A binder for this site on the bacterial alkyl hydroperoxide reductase AhpD has to cover two kinds of surface at once: a helical face rich in small alanine and serine side chains, and a neighbouring cluster of phenylalanines. Charged residues border both, so nonpolar surface must be buried without stranding a charge away from water or a partner.

The target sequence is: MAGVKLYNKSGDEKAVRIQQGIEKKFGFVPEVFQAMGRNGEFLERVLGIAEVAGKGLDPKTKELIIIAVSAVNGCEYCLDAHRSAALAAGVTDEEITAALEVAASISLFNNFNKAISLKSDLKSK

The starting minibinder, of 63 residues, is: RSFFDFRSDEELERTARRLVAALAERFDPREQLRLAAHVYFANGGPSSPDGDRFAAATRRLVQ

The two are predicted to dock like this:
Amino acid sequence: MAGVKLYNKSGDEKAVRIQQGIEKKFGFVPEVFQAMGRNGEFLERVLGIAEVAGKGLDPKTKELIIIAVSAVNGCEYCLDAHRSAALAAGVTDEEITAALEVAASISLFNNFNKAISLKSDLKSK
Amino acid sequence: RSFFDFRSDEELERTARRLVAALAERFDPREQLRLAAHVYFANGGPSSPDGDRFAAATRRLVQ
Repeated sequence: MAGVKLYNKSGDEKAVRIQQGIEKKFGFVPEVFQAMGRNGEFLERVLGIAEVAGKGLDPKTKELIIIAVSAVNGCEYCLDAHRSAALAAGVTDEEITAALEVAASISLFNNFNKAISLKSDLKSK
Repeated sequence: RSFFDFRSDEELERTARRLVAALAERFDPREQLRLAAHVYFANGGPSSPDGDRFAAATRRLVQ
């Protein structure tokens, strides 16, 4: 259950229309789209970003990126959804674990470099 | 090819069954639908050629 106000049948007609379309398709409105329901312009554009994000990546690659980012950010909801989507797209559990290993490895370096205040003194050619 | 760009009805059905089976390992039907909806929108389902057909298949399979 979400920890913020959920907006259903708000005064924002665009948000309500979008939510009604989702309900027709799935029989309910996910709480994330209820939380966005006060601002139909925002809700519309969030969905639009999802529609175009990662154009050019195959589904397996996109799911592995989402899994790695979700693991680092700590979104358990996203991990549960996208492990399942990855498997459906033909990703193996071994590949999922490998992606998590990469995420953990680079996070170690990200945190250590930040902790020692490493600054870029490298010059690109 | 997008997540929802299927070569055949058989591929669409197989993919939907795989998704629901993976979700069903840990989640009851209501949570399965919540996570399936997330996958649909995160992968551009509304603009996808077979997105609506996939959503319908998933909803039927979760029952």

All structures and effects on binding described here are computed, not measured. Each design is made from the best sequence so far, called the template, and compared with it.

## Design 1: A22Q, R26S

In the A22Q/R26S variant, the binder's predicted hold on the target is far weaker. In the template's first helix, Ala22 rests on target Ser84 and Arg26 forms a salt bridge with target Asp80. Serine cannot replace that charge pair, a plausible cause, but the variant cannot be placed reliably and neither mutation is tested alone.

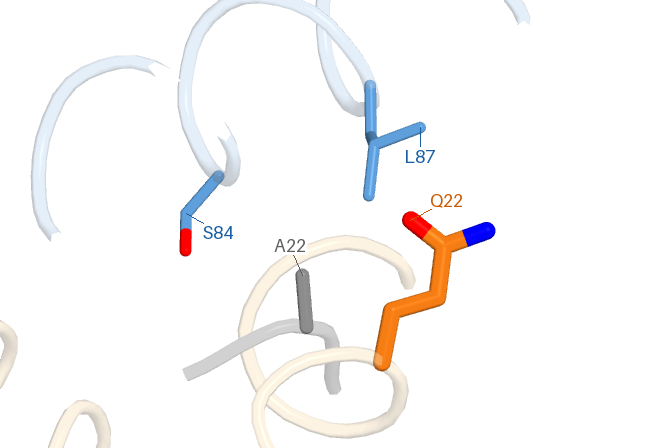
A22Q overlaid on the template's pose near target Ser84 and Leu87, with the old side chain gray, the new one orange and target residues blue. Each close-up shows one of several predicted models, with close polar atoms joined by dashes; the description keeps to bonds found in a majority of the models.

## Design 2: A22T, L33E

Swap in A22T and L33E and the binder is expected to bind much like the template, which is retained. Thr22 still meets target Ser84, and Glu33, in helix 2, lies against target Phe28 as leucine did, presumably through its methylene groups. Elsewhere, binder Glu25 loses its salt bridge to target Arg83, while binder Arg59 gains a hydrogen bond to the backbone of target Phe26.

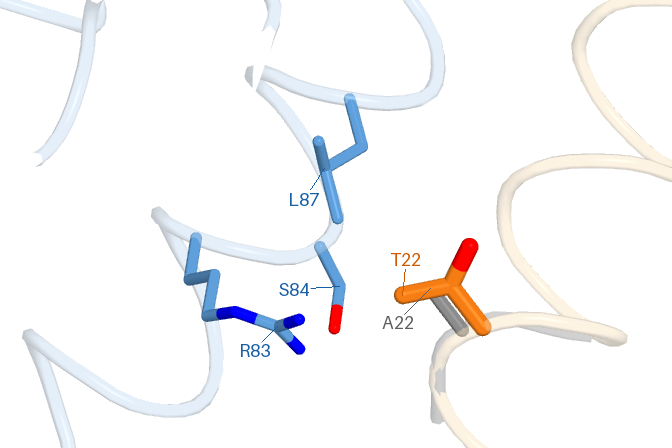
A22T beside target Arg83, Ser84 and Leu87.

## Design 3: R1Y, A42E, A55W

Introduced together, R1Y, A42E and A55W severely impair predicted binding. In the template, Arg1 and Ala42 only graze the target, whereas Ala55, in helix 3, sits against target Phe26. Tryptophan may be too bulky there, or Glu42 may bring a charge where it is poorly solvated; without a dependable pose, both remain conjecture.

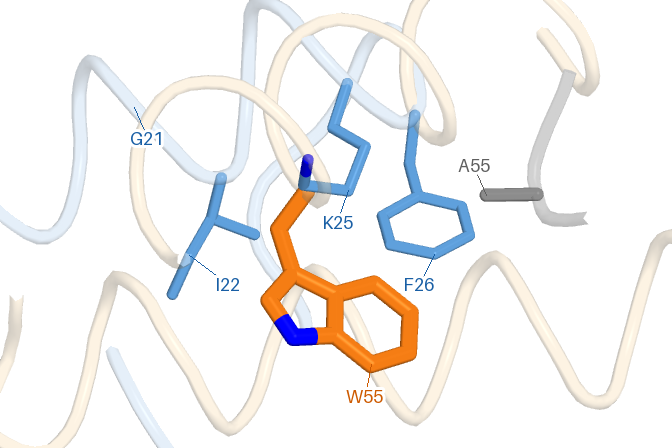
A55W overlaid on the template's pose near target Ile22, Lys25 and Phe26.

## Design 4: R34H, L35V, F41L

With R34H, L35V and F41L, the modelled hold on the target is weaker. All three shorten interface side chains of helix 2. The template's Arg34 hydrogen-bonds through backbone to target Tyr77, its Leu35 covers target Tyr77, Asp80 and Ala81, and its Phe41 nestles among target Ile22, Phe26, Phe33 and Leu47. Smaller residues probably fill these spaces less well, although the new contacts are uncertain.

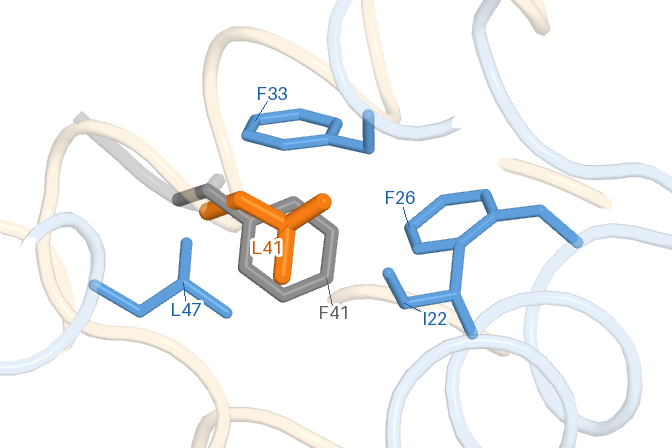
F41L among target Ile22, Phe26, Phe33 and Leu47.

## Design 5: A37H, H38I, A55D

Substituting A37H, H38I and A55D yields a weaker predicted binder. The template's Ala37 and Ala55 both touch target Phe26, and its His38 hydrogen-bonds to target His82. Isoleucine's side chain cannot make that bond, and the other mutations put polar groups beside an aromatic ring. Any of these could contribute, and no trustworthy pose emerges to distinguish them.

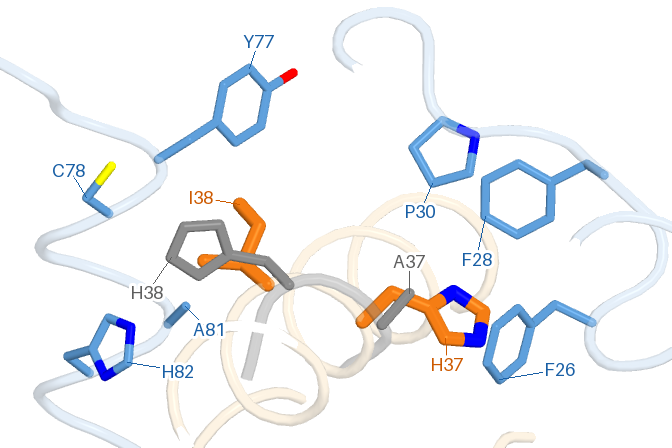
H38I and A37H with target Phe26, Phe28, Tyr77 and His82.

## Design 6: R18V, N43L

The pair R18V and N43L has little effect on computed binding and is not carried forward. Val18, in helix 1, keeps the contact with target Ala88 and adds Leu87. Leu43, in helix 2, trades a hydrogen bond to target Glu63 for packing against Glu63 and His82, and binder Arg34 loses its bond to target Tyr77. The added packing may roughly offset the polar losses.

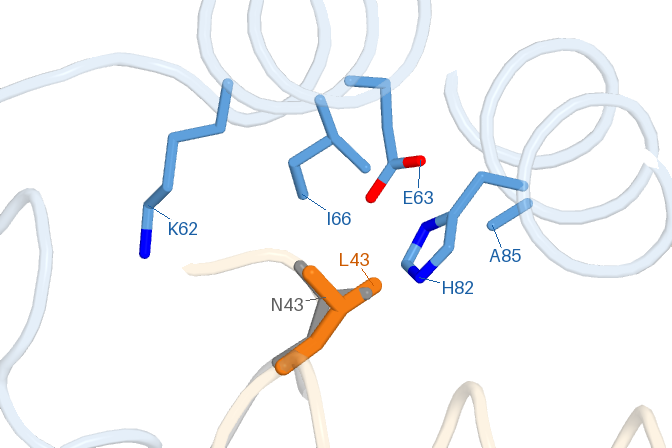
N43L near target Lys62, Glu63, Ile66 and His82.

## Design 7: T15I, F41R, A42E

In the T15I/F41R/A42E variant, the predicted grip is far weaker, and no bound arrangement is well defined. The template's Thr15 touches target Ala88, where isoleucine seems chemically reasonable. The likelier trouble lies in helix 2, where Arg41 would carry a charge into the target's hydrophobic cluster and Glu42 would add another next door.

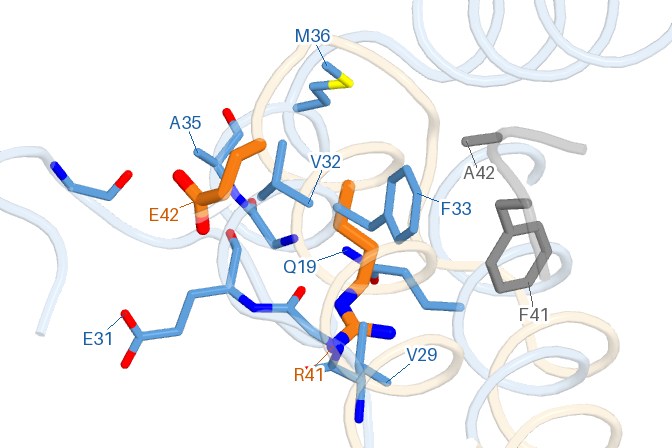
F41R and A42E overlaid on the template's pose, with target residues including Pro30, Glu31, Val32 and Phe33.

## Design 8: T15I, L19N

Swap in T15I and L19N and the binder ends up weaker in the prediction. In the template, these helix 1 positions touch target Ala88 and Ser84, respectively. Asparagine is more polar than leucine and less favorable in a helix, which could loosen this contact. The variant's placement is unresolved, however, and Ile15 may share the responsibility.

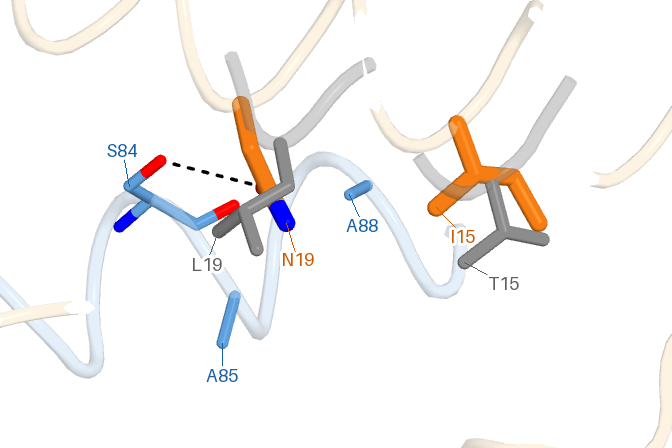
L19N and T15I facing target Ser84, Ala85 and Ala88.

## Design 9: A22H, E25I, A37S

When introduced into this binder, A22H, E25I and A37S leave predicted binding about the same, so the template stands. His22 reaches target Leu87 as well as Ser84, and Ser37 stays against target Phe26. Ile25 gives up the salt bridge to target Arg83 and finds no lasting partner, which suggests that this bridge is dispensable.

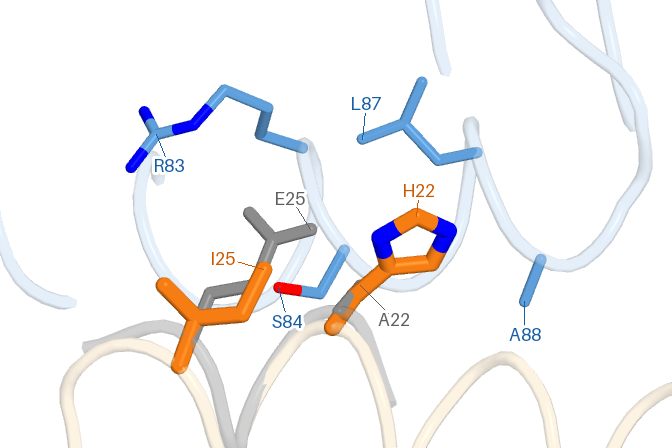
A22H and E25I near target Arg83, Ser84, Leu87 and Ala88.

## Design 10: L23T, R26Y, L35W

With L23T, R26Y and L35W, the computed hold is much weaker, and the binder's position becomes uncertain. The template's Leu23 rests on target Ser84, while its Arg26 and Leu35 converge on target Asp80. Tyrosine removes the salt bridge, threonine offers less nonpolar surface, and tryptophan may crowd the target helix. Their separate costs are unknown.

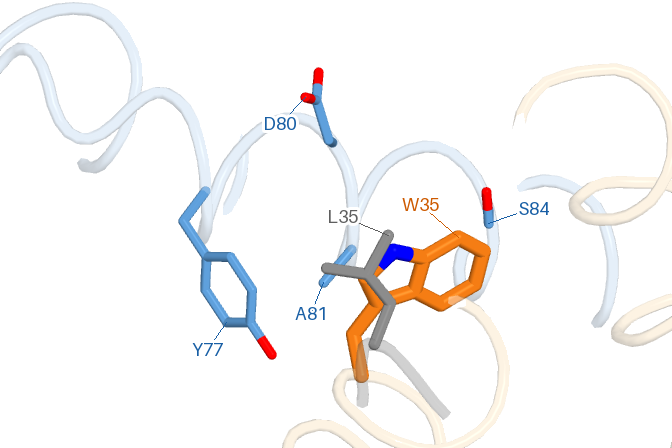
L35W beside target Tyr77, Asp80, Ala81 and Ser84.

## Design 11: S2G, A22V, R34E, A56E

Substituting S2G, A22V, R34E and A56E gives a stronger predicted binder, which becomes the template. Val22 extends from target Ser84 to Leu87, a suitable nonpolar partner. Glu34 stays on target Phe28 but loses the bond to Tyr77, and binder residues 2 and 56 hardly engage the target. Since His22 also reached Leu87 without an overall gain, the contacts do not fully explain this result.

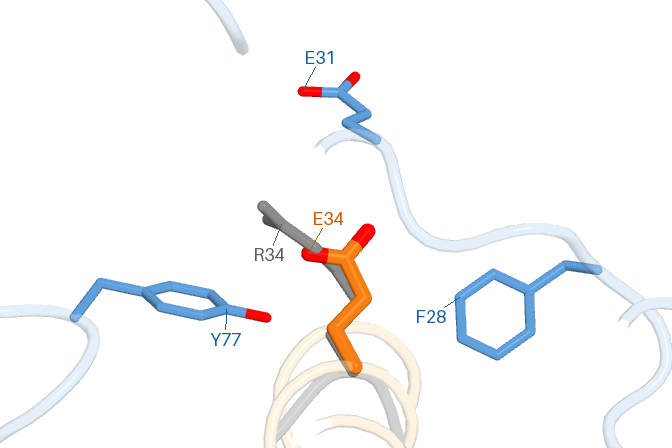
R34E with target Phe28, Glu31 and Tyr77.

## Design 12: L19I, E34R, T58V

Added to this template, L19I, E34R and T58V improve modelled binding, and all are kept. Ile19 touches target Ser84 and Ala88 as leucine did, and Val58, in helix 3, makes no persistent contact. Restoring Arg34 recovers the backbone hydrogen bond to target Tyr77. That may help, but improvements now accompany both its loss and its return, so it cannot be assigned the credit.

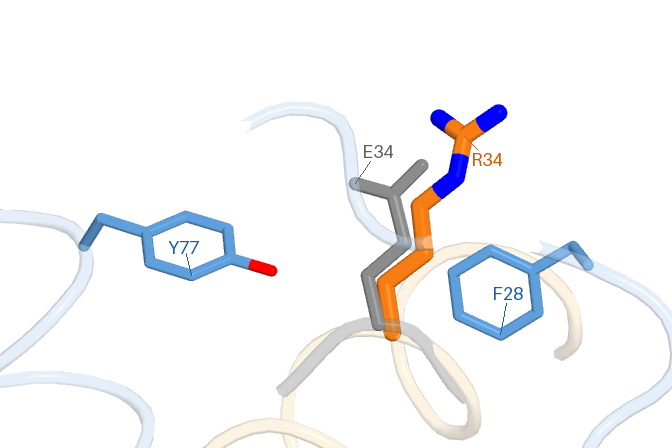
E34R beside target Phe28 and Tyr77.

## Design 13: G2W, F27R, F41M

In the G2W/F27R/F41M variant, the expected hold is far weaker, with no credible pose. The template's Gly2 only brushes target Pro59, but its loop residue Phe27 lies on target Asp80 and its Phe41 meets target Ile22, Phe26 and Phe33. Flexible methionine may replace that last ring poorly, although the changes at 2 and 27 could matter as much.

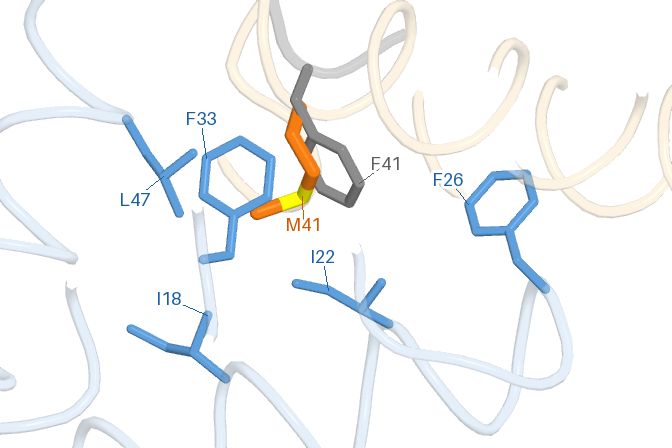
F41M among target Ile22, Phe26, Phe33 and Leu47.

## Design 14: F3W, N43L, P46D

Swap in F3W, N43L and P46D and the result is a stronger predicted binder, adopted as the template. Trp3, in the N-terminal loop, keeps contact with target Glu63 and Ala85, reaches Pro59 and Ala89, and hydrogen-bonds to Glu63. It may thereby replace the bond lost with binder Asn43, whose successor leucine lies against target Lys62, Glu63 and His82. Asp46 turns an unengaged loop position into a salt bridge with target Lys25. These gains apparently outweigh the loss of hydrogen bonds to target Tyr77 and His82.

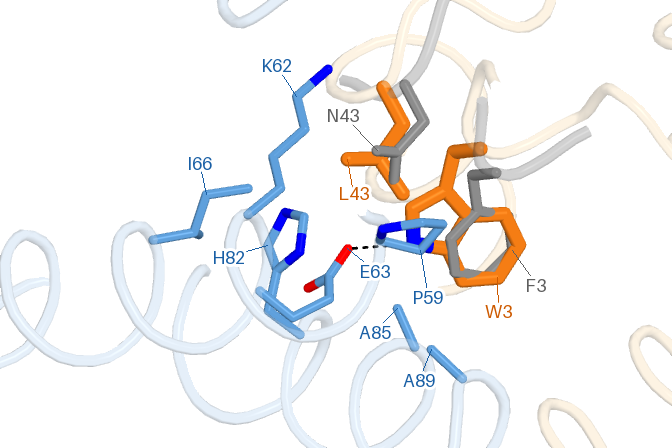
F3W and N43L with target Pro59, Lys62, Glu63, His82 and Ala89.

## Design 15: I19L, S47D

Together, I19L and S47D sharply impair predicted binding. Leu19 keeps target Ser84 and Ala88 but loses Ala85. In the binder's loop, Ser47 hydrogen-bonds to target Glu51, whereas Asp47 loses that contact, and binder Tyr40 and Asp46 lose their polar links to target Lys25. Because leucine served in earlier templates, repulsion between Asp47 and nearby carboxylates is the more likely cause.

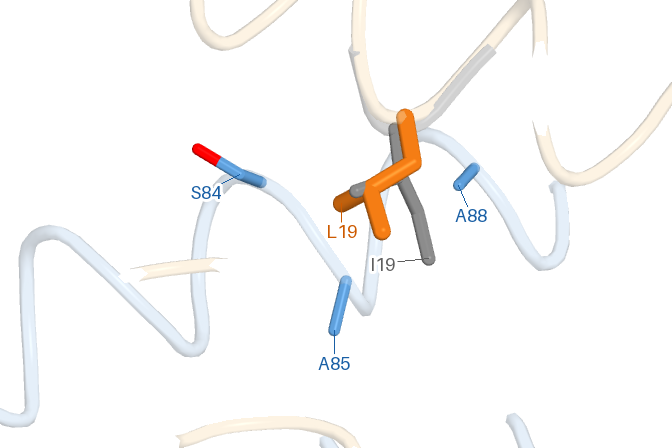
I19L facing target Ser84, Ala85 and Ala88.

## Design 16: A42S, A55V

In the A42S/A55V variant, the modelled hold is stronger, and both mutations are kept. Where Ala42 scarcely reached target His82, serine forms a hydrogen bond with little added bulk. Val55 meets target Lys25 and Phe26 as alanine did, perhaps more snugly. Binder Arg34 regains its bond to target Tyr77, although Leu43 draws away from target Lys62 and Glu63. Either mutation could account for the gain.

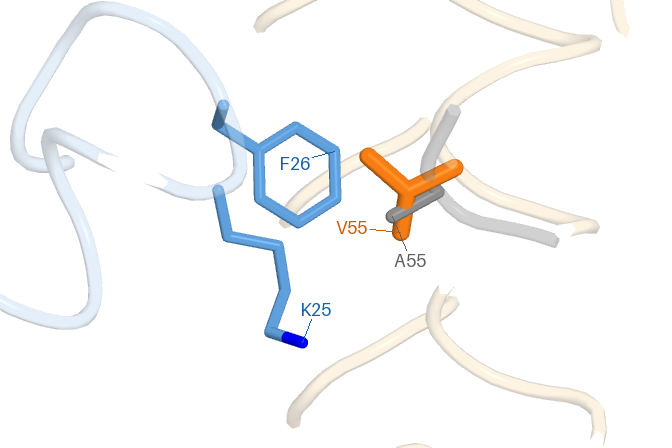
A55V against target Lys25 and Phe26.

## What the target asks of a binder

Design 16 is the best overall, with a confidently modelled interface and far stronger predicted binding than the start. Its sequence is: RGWFDFRSDEELERTARRIVAVLAERFDPREQLRLAAHVYFSLGGDSSPDGDRFVEAVRRLVQ

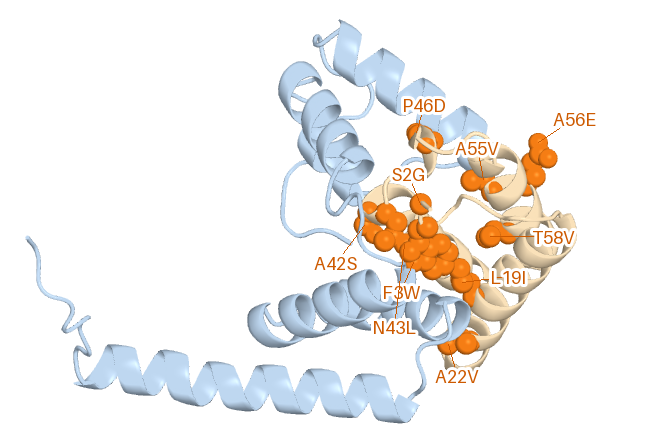
The final complex, with the target pale blue, the binder pale orange and side chains that differ from the start as orange spheres.

Because mutations always come in groups, preferences at single positions are inferences. The predictions favor a largely nonpolar core on binder helix 2, with Phe41 in the target's phenylalanine cluster and Leu35, His38 and Val39 around target Ala81. Compact hydrophobic binder residues flank it: Ile19, Val22 and Leu23 over target Ser84, and Val55 on target Phe26.

Around this core, they favor matched polar groups. Binder Arg26 pairs with target Asp80, and binder Asp46 and Asp52 with target Lys25. The binder's Trp3 and Ser42 hydrogen-bond to target Glu63 and His82, respectively, and its Arg59 to the target backbone at Lys25 and Phe26. Binder positions 22, 25, 33 and 34 appear more permissive.

The changes to avoid are those found in weaker predicted binders: replacing Phe41, Leu35 or Arg26, making position 19 polar, putting tryptophan or aspartate at 55, and placing an acid at 42 or at 47, beside target Glu51.